# Designing a minibinder for the archaeal sulfur reduction protein DsrE

Target, DsrE: MVIFSRGEDSHRVEEGLRLVAAMLGMDQPTTVVFVDDGRGILREGALTDELMRDYLTTVSDLAGLYALDASMGKSEMDPALDVTPVTADELAGMMVECKAVVAY

Starting binder: GLNLFGALPAAVAADAPAFAEPRRRYQEFAERHPELAEEIEEYARRNPGPYFGPPIPNPELRDRFLRRLRESDPEAADLYQRMVDAEQ

Predicted complex (target, then binder):
């Protein structure tokens, strides 16, 4: 599992997306979750780098995306992304079943 | 069982830069808390398998995760709680 919690650090976000792409490219099942300020990454136009937008869209298509407590309206999210809202209880359950959890 | 800190898969060696940030964050933690890091590493040697990363910053998610972890692995939950407490 890879968790994005900080949307304002573009370098950290890019490093996380490269990790996810590498894991998926090696056929390693990877759950991708956006929490707190990291949910801002899901807004249309949030990523300015075209390569990073392509990584995120590819991850959405291959693995899907999760957002913790998606109080953010669906109209604020990039319509190209497949985002599933989760509660904190659901996400905690997913985390204890994962082999590894990495936070960015 | 959960392993709190990861080894890179051999297949990711060419992409080692992608793991640089998680690895650096753990090394910095271990320098600040050498005795706790040794206890975590001993737990990891007894529980071979995939690794779990550093503390989750969201407090509600962290507390719910700890509650579930205590049900399945009380030793891992104690180490995780001590790691959270040490970094506050």
């Amino acid at each position: 599992m890879v968790i994005f919690s900080r949307g304002e650090d573009s370098h950290r976000v890019e490093e996380g997306l490269r990790l996810v792409a590498a894991m998926l490219g090696m056929d390693q099942p990877t759950t991708v979750v956006f929490v707190d300020d990291g949910r801002g990454i899901l807004r249309e136009g949030a990523l300015t780098d075209e390569l990073m937008r392509d990584y995120l869209t590819t991850v959405s298509d291959l693995a899907g995306l999760y957002a913790l407590d998606a109080s953010m309206g669906k109209s604020e999210m990039d319509p190209a992304l497949d985002v599933t809202p989760v509660t904190a209880d659901e996400l905690a359950g997913m985390m204890v079943e994962c082999k590894a959890v990495v936070a960015y | 069982g959960l392993n709190l800190f990861g080894a890179l898969p051999a297949a990711v060696a060419a992409d080692a830069p992608a793991f640089a940030e998680p690895r650096r964050r753990y090394q910095e933690f271990a320098e600040r808390h050498p005795e706790l890091a040794e206890e975590i590493e001993e737990y990891a040697r007894r529980n071979p398998g995939p690794y779990f990363g550093p503390p989750i910053p969201n407090p509600e998610l962290r507390d719910r995760f700890l509650r579930r972890l205590r049900e399945s692995d009380p030793e891992a939950a104690d180490l995780y709680q001590r790691m959270v407490d040490a970094e506050q």

Every binding verdict here is computed from a predicted structure, and neither is measured.

## Helix 3 of the binder

Is binding better after the swap L61M in helix 3, or not?

Prediction: Not. It is far worse than for the starting design, which remains the incumbent, the best design so far. Binder L61 rests against target L91, A92 and M95, a hydrophobic patch. With methionine there, the binder cannot be placed reliably on the target, so there are no new contacts to compare. A longer, more flexible side chain may fit this patch less well than a compact, branched one.

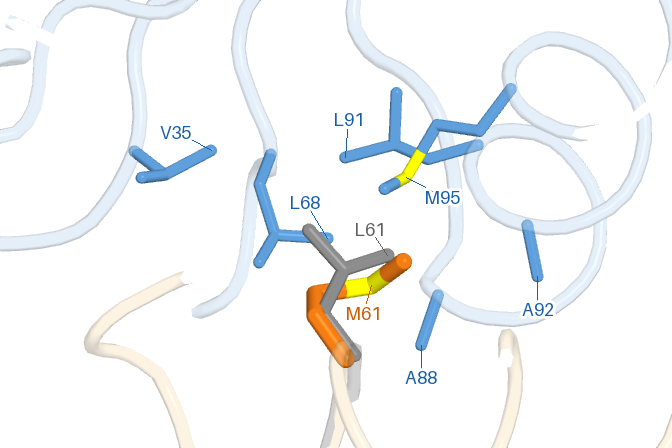
Binder swap L61M, with the old side chain in gray, the new one in orange and target residues, including L91, A92 and M95, in blue. Dashes in these pictures mark polar contacts in a single prediction; a bond that most other predictions lack is treated as absent in the text.

Is the L61Y mutant a gain, a loss or neutral for binding?

Prediction: A large loss, so L61 stays. Again, leucine's packing against target L91, A92 and M95 gives way to a complex too uncertain to interpret. Tyrosine brings a broad ring and a polar hydroxyl. Together with the methionine result, this suggests that the site has little room for anything that reaches farther than leucine.

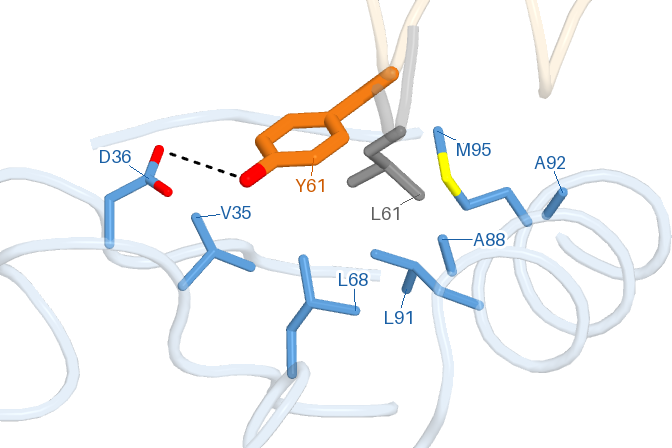
Binder swap L61Y among target residues including L68, L91, A92 and M95.

Relative to the incumbent, does F65V, a turn farther along the helix, make a tighter or a looser binder?

Prediction: Neither; affinity is about the same, and F65 stays. The phenylalanine lies against target M95 and V96. Valine meets target A92 and M95 instead, while binder L69 picks up V96. That redistribution of hydrophobic contact may make up for the missing ring.

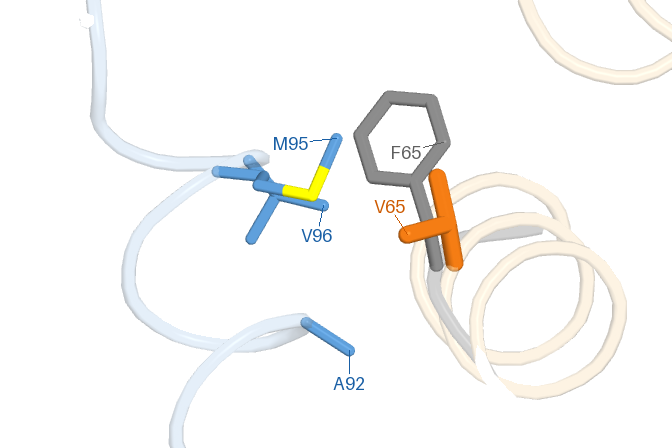
Binder swap F65V beside target A92, M95 and V96.

Could R68Y, also in helix 3, cost the binder some of its grip?

Prediction: Yes, the grip loosens, and R68 stays. The arginine hydrogen-bonds to the backbone of target D89 and lies along A92, G93 and V96. Tyrosine keeps that packing and also hydrogen-bonds to D89. Elsewhere, binder E21 gains a salt bridge to target R6, and binder R25 is no longer close to the like charge of target R12. These changes look harmless or helpful, so the contacts do not explain the loss.

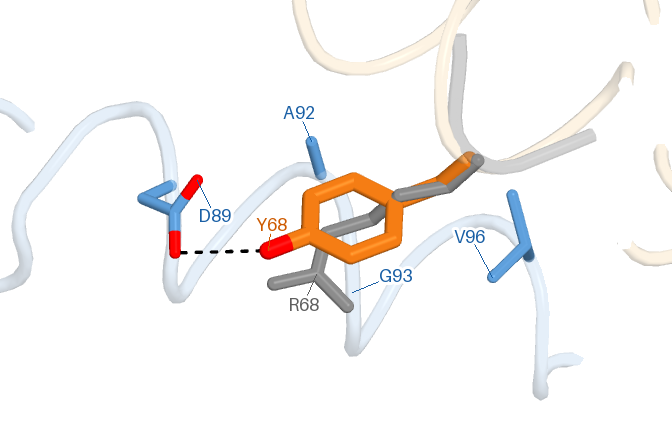
Binder swap R68Y beside target D89, A92, G93 and V96.

## Helix 1 and the binder's loops

E21Q in helix 1: keep or toss, as far as binding goes?

Prediction: Either. Binding is essentially unaffected, and the incumbent keeps E21. The glutamate sits against target E15, placing negative charges close together. Glutamine preserves the contact without the repulsion, and binder R25 gains a salt bridge to E15. The tidier charge pattern brings no evident benefit.

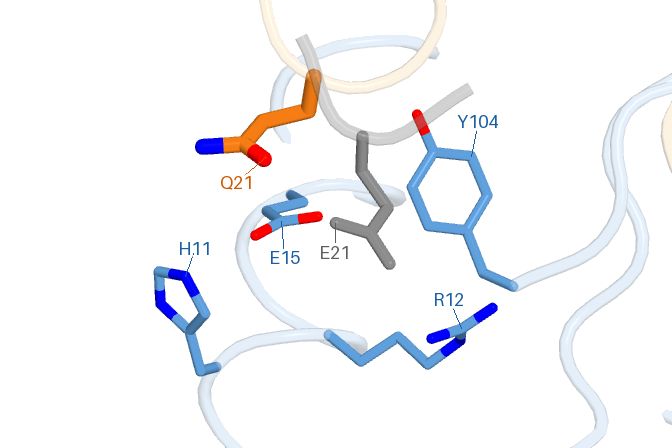
Binder swap E21Q near target H11, R12, E15 and Y104.

Up, down or flat: how does P17L, in the loop before helix 1, affect binding?

Prediction: Flat, so P17 stays. The proline has no lasting contact with the target in this incumbent, and leucine only grazes target E15. The binder shifts its position, but the added hydrophobic side chain appears to find little to bury itself against.

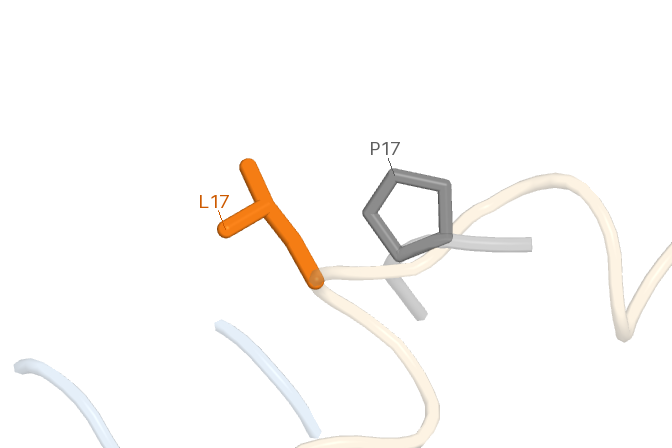
Binder swap P17L, with no target residue near enough to draw.

Does I56E, in the loop leading to helix 3, make binding better, or not?

Prediction: Not better; it is about unchanged, and I56 stays. Isoleucine touches target M95, whereas glutamate gives that up and lands near the negative charge of target D36. Both changes look unfavorable, so this loop position probably contributes little.

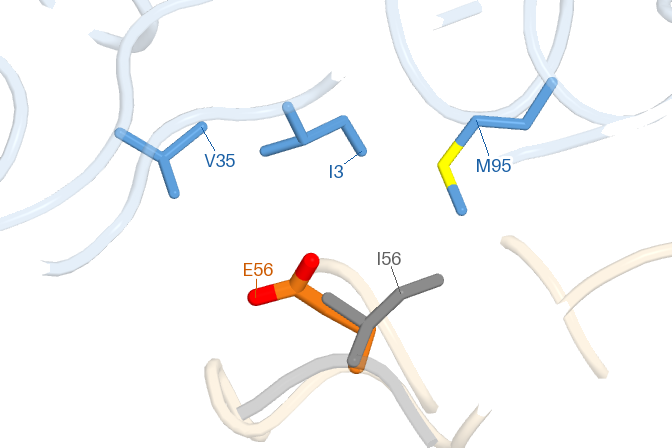
Binder swap I56E near target I3, V35 and M95.

## The helices and their charged neighbors

Does S72R in helix 3 count as a gain, a loss or neutral for binding?

Prediction: A gain, and this mutant becomes the incumbent. Serine makes no steady contact, but arginine reaches across target V96 and forms a salt bridge with E97. Binder E21 also picks up packing against target Y104. Arginine probably suits the spot because its hydrocarbon stem can cover the valine while its charged tip meets the acid next door.

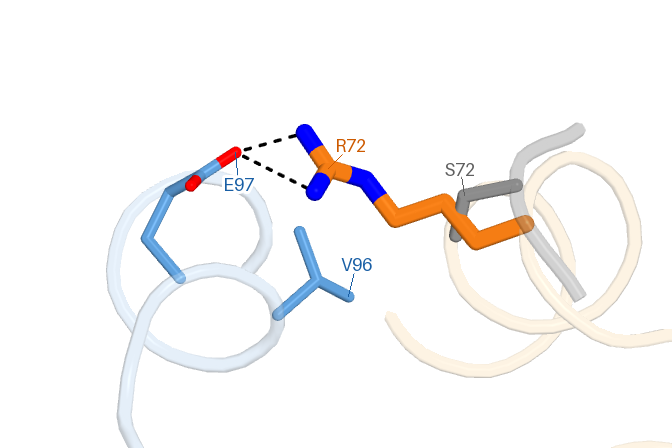
Binder swap S72R beside target V96 and E97.

Compared with this incumbent, is the helix 1 mutant R25D a tighter or a looser binder?

Prediction: Tighter, and R25D joins S72R in the incumbent. Binder R25 hydrogen-bonds to the backbone of target A103 but sits close to the positive charge of target R12. Aspartate gives up that hydrogen bond and forms a salt bridge with R12. Turning repulsion into attraction is the likeliest reason for the gain. The surroundings adjust too: binder F19 reaches target V102 and binder A20 makes a backbone hydrogen bond to target E15, while binder E21 and P57 lose their packing against target Y104 and S5, respectively.

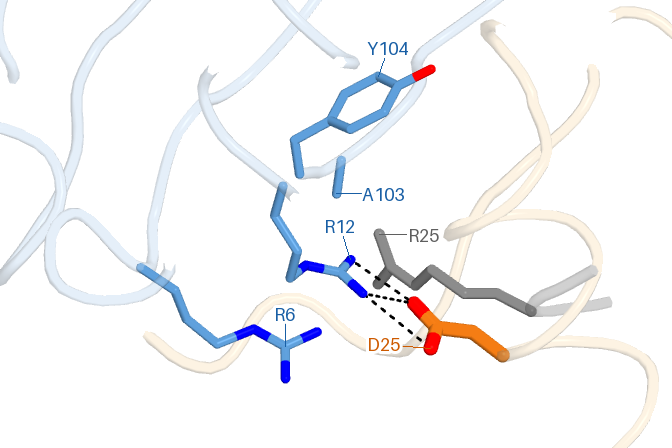
Binder swap R25D near target R6, R12, A103 and Y104.

Could E21D, in the same helix, weaken the binder's hold?

Prediction: Yes, the hold weakens, and E21 stays. In the current incumbent, E21 nestles against target H11, R12 and E15, with a hydrogen bond to H11 and a salt bridge to R12. Aspartate has the same charge but is one carbon shorter, and it keeps no stable contact. Although binder A20 gains packing against target E15, binder A18 loses target L19 and Y104, and binder F19 loses target V102. Since glutamine is tolerated in the starting design, reach seems to matter more here than charge.

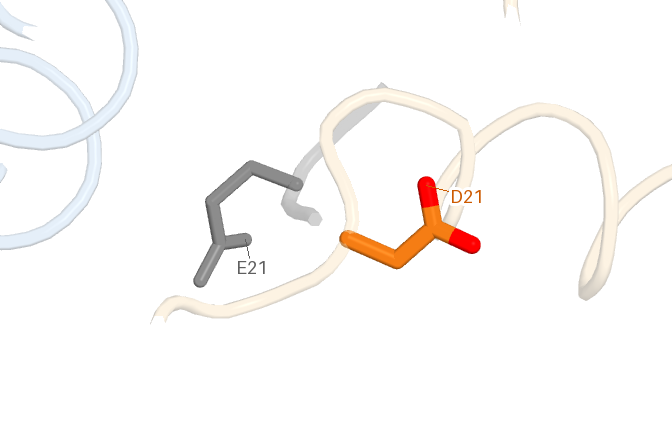
Binder swap E21D, with the old binder overlaid on the new pose and no target residue near enough to draw.

## Across the loops and helices

L8P, D25R, I56V and R72P together: keep or toss?

Prediction: Toss; binding worsens greatly. Restoring binder R25 recovers the hydrogen bond to target A103 but replaces the salt bridge to R12 with a meeting of like charges. Binder P72 loses target V96 and E97, and proline may also disturb helix 3. In the loops, binder V56 leaves target M95 and only brushes I3, while position 8 has no steady contact either way. Undoing both earlier gains plausibly explains the drop, though the effects cannot be separated.

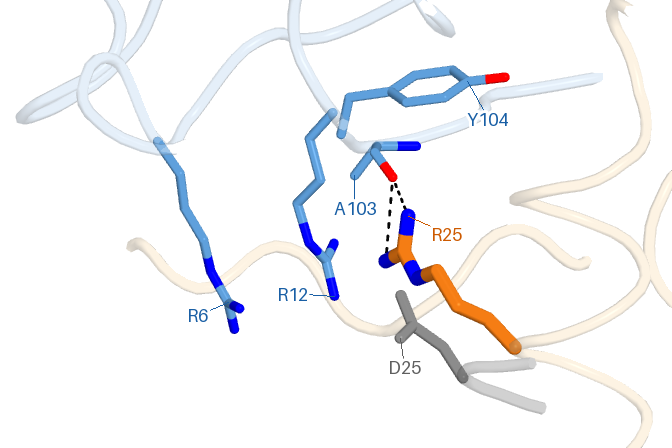
Binder swap D25R near target R6, R12, A103 and Y104.

Does binding go up, go down or stay flat with the loop swaps N3A, F5N, F19L and I56F?

Prediction: It stays flat, and none is carried forward. Binder positions 3 and 5 have no steady contact before or after. Leucine at binder position 19 keeps the contact with target L19 but loses V102, while binder F56 adds target I3 to its contact with M95. The binder shifts, costing its Y51 a backbone hydrogen bond to target K99 and its L61 the contact with target A92. These changes may offset one another, or each may be minor.

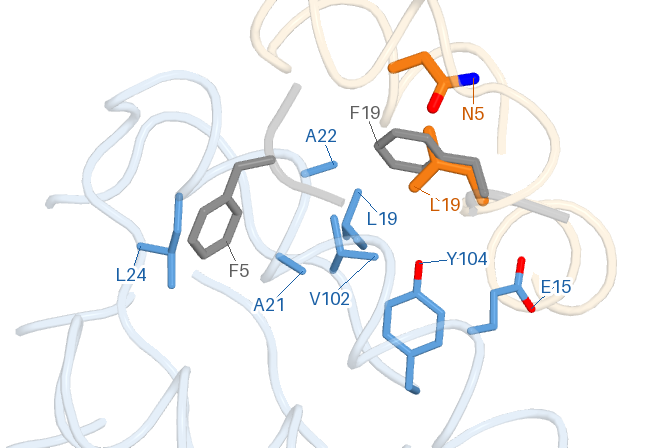
Binder swaps F19L and F5N, with target residues including L19, A22, V102 and Y104.

Is binding better after A11H, in the binder's opening loop, or not?

Prediction: Not better; it is much the same, so A11 stays. Alanine has no consistent partner on the target, and histidine merely skims target M26. Such a glancing touch probably buries too little surface to matter.

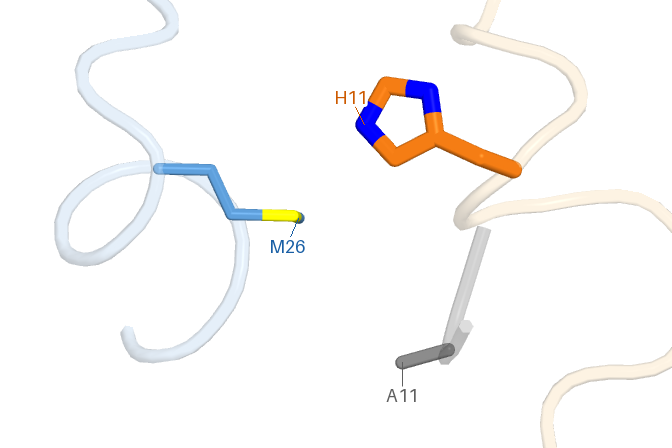
Binder swap A11H near target M26, with the old binder overlaid on the new pose.

Gain, loss or neutral: which label fits the mutant combining F5L, P9T, A20Y and R72W?

Prediction: Loss, by a wide margin, and the incumbent stands. Tryptophan at binder position 72 keeps neither arginine's packing against target V96 nor its salt bridge with E97. Binder Y20 retains the backbone hydrogen bond to target E15, and loop positions 5 and 9 remain without steady contacts. Binder A18 loses target L19, and binder Y51 loses its backbone bond to target K99 while gaining packing against V101. Removing R72 is a plausible cause, but this mutant does not isolate it.

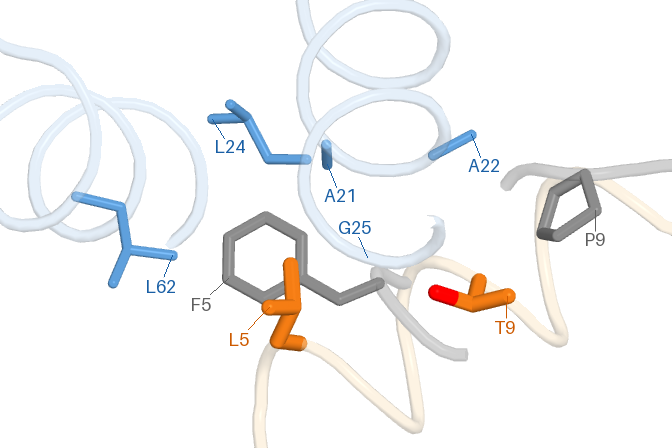
Binder swaps F5L and P9T near target A21, A22, L24, G25 and L62, with the old binder overlaid on the new pose.

Against the incumbent, does the loop mutant Y51L bind more tightly or more loosely?

Prediction: Neither; affinity roughly matches, and Y51 stays. The backbone of binder Y51 hydrogen-bonds to the backbone of target K99 and V101, whereas leucine holds no steady contact. Losing that pairing might be expected to hurt, and the contacts do not show why it is tolerated.

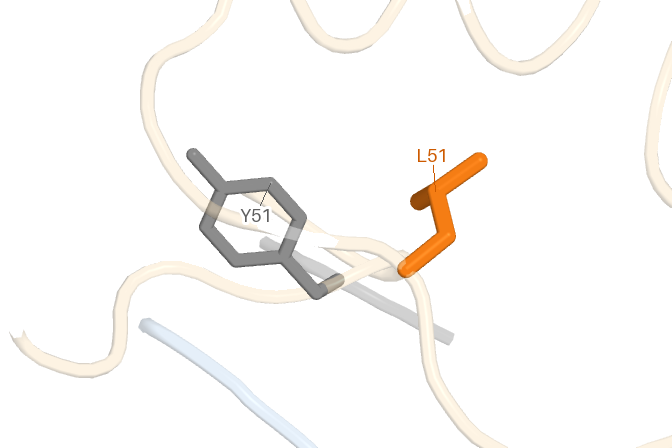
Binder swap Y51L, with the old binder overlaid on the new pose and no target residue within drawing range.

Could A18D, P54L, P57E and L61V together cost the binder some of its grip?

Prediction: No, the grip tightens, and all four swaps enter the incumbent. In the loops, binder D18 trades alanine's packing against target L19 for a salt bridge with target R18, keeping its backbone hydrogen bond to Y104. Binder E57 forms a salt bridge with target R6, where proline only brushes S5 and D36. Position 54 has no steady contact either way, and binder I56 moves from target M95 to I3.

In helix 3, binder V61 keeps target L68, A88 and L91 but lets go of A92 and M95. Its acceptance fits the idea that this site suits compact, branched side chains. The new charge pairs may drive the gain, but no single swap can be credited.

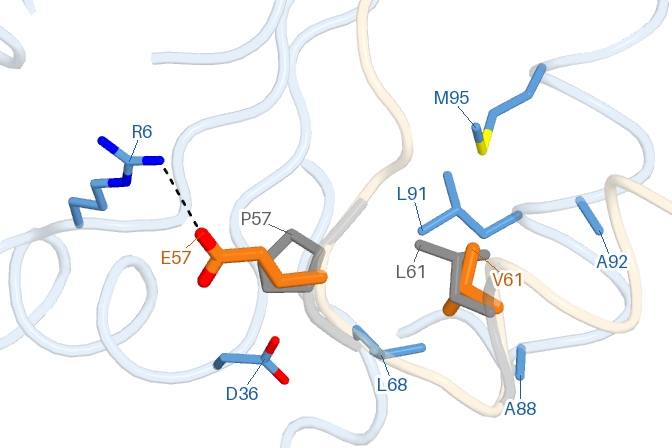
Binder swaps L61V and P57E, with target residues including R6, D36, L68, A88 and L91.

E57D in the loop before helix 3: keep or toss, binding-wise?

Prediction: Either. Binding is about the same, and E57 stays. The shorter aspartate loses the salt bridge to target R6 and finds no other steady partner. This suggests that the bridge is dispensable and is unlikely to account for the preceding gain by itself.

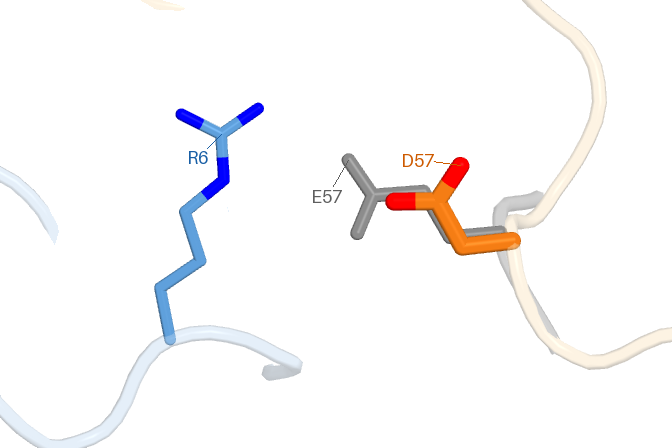
Binder swap E57D near target R6.

Up, down or flat: where does the loop swap P17T take binding?

Prediction: Flat, and P17 stays. In this incumbent the proline rests against target L19, while threonine makes only faint contact with target E15 and R18. As with leucine earlier, the side chain at this position seems to matter little.

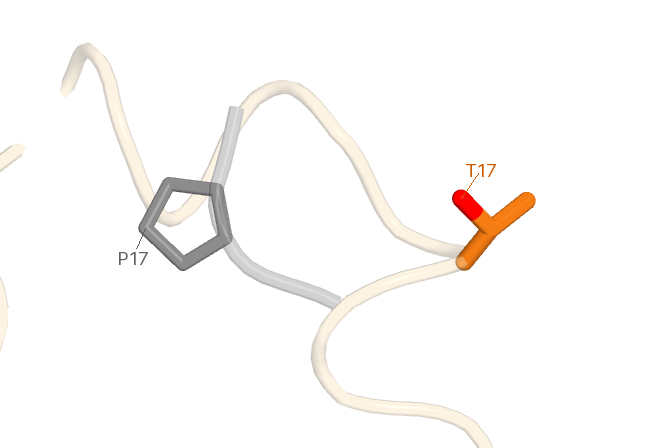
Binder swap P17T, with the old binder overlaid on the new pose and no target residue close enough to show.

Is binding better after A20R, F52M, N58Y and R67D, or not?

Prediction: Not. It is far worse, and the incumbent stands. In helix 3, R67D removes a salt bridge to target D89 and puts an acid in place of that acid's partner. In the preceding loop, binder Y58 still touches target D36 but lacks asparagine's hydrogen bond to it. Binder R20 keeps the backbone bond to target E15, and binder M52 stays against target V101.

Nearby, binder E57 loses target R6, binder I56 returns from target I3 to M95, and binder E60 is no longer close to the like charge of target D69. The lost polar contacts at positions 58 and 67 are reasonable suspects, though neither swap is tested alone.

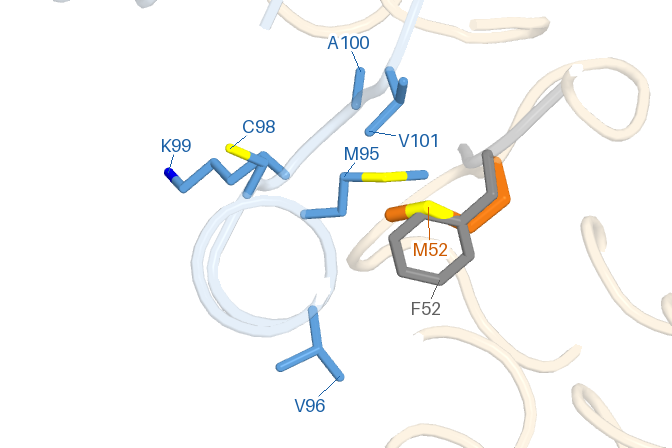
Binder swap F52M, with target residues including M95, K99, A100 and V101.

## The whole interface

The best design overall carries A18D, R25D, P54L, P57E, L61V and S72R. It is predicted to bind far better than the starting design, and its interface is modelled with confidence.

Final binder: GLNLFGALPAAVAADAPDFAEPRRDYQEFAERHPELAEEIEEYARRNPGPYFGLPIENPEVRDRFLRRLRERDPEAADLYQRMVDAEQ

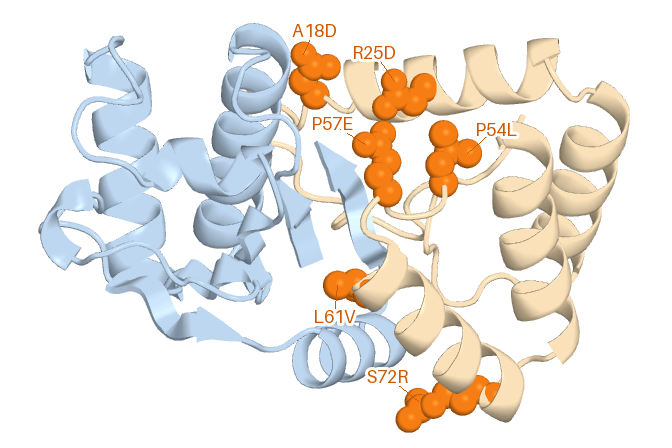
The final complex, with the target in pale blue, the binder in pale orange and the side chains that differ from the start as orange spheres.

The predictions favor a binder that covers the target's hydrophobic patch from A88 to V96 and complements the charges across the site. The clearest preferences, each supported by a single swap, are arginine at binder position 72, facing target V96 and E97, and aspartate at 25, facing target R12. Position 21 appears to need the reach of glutamate or glutamine. Along helix 3, the predictions favor a compact, branched leucine or valine at 61, accept either phenylalanine or valine at 65, and prefer arginine to tyrosine at 68.

Binder D18, N58 and R67 suit target R18, D36 and D89, respectively, although their support comes only from combined swaps. Binder loop positions 11, 17, 51, 56 and 57 tolerate the single swaps tried, even where a contact disappears.

The predictions argue against methionine or tyrosine at binder position 61, a shortened acid at 21 and a positive charge at 25. With less certainty, they also disfavor proline or tryptophan at 72 and giving up the polar contacts at 58 and 67.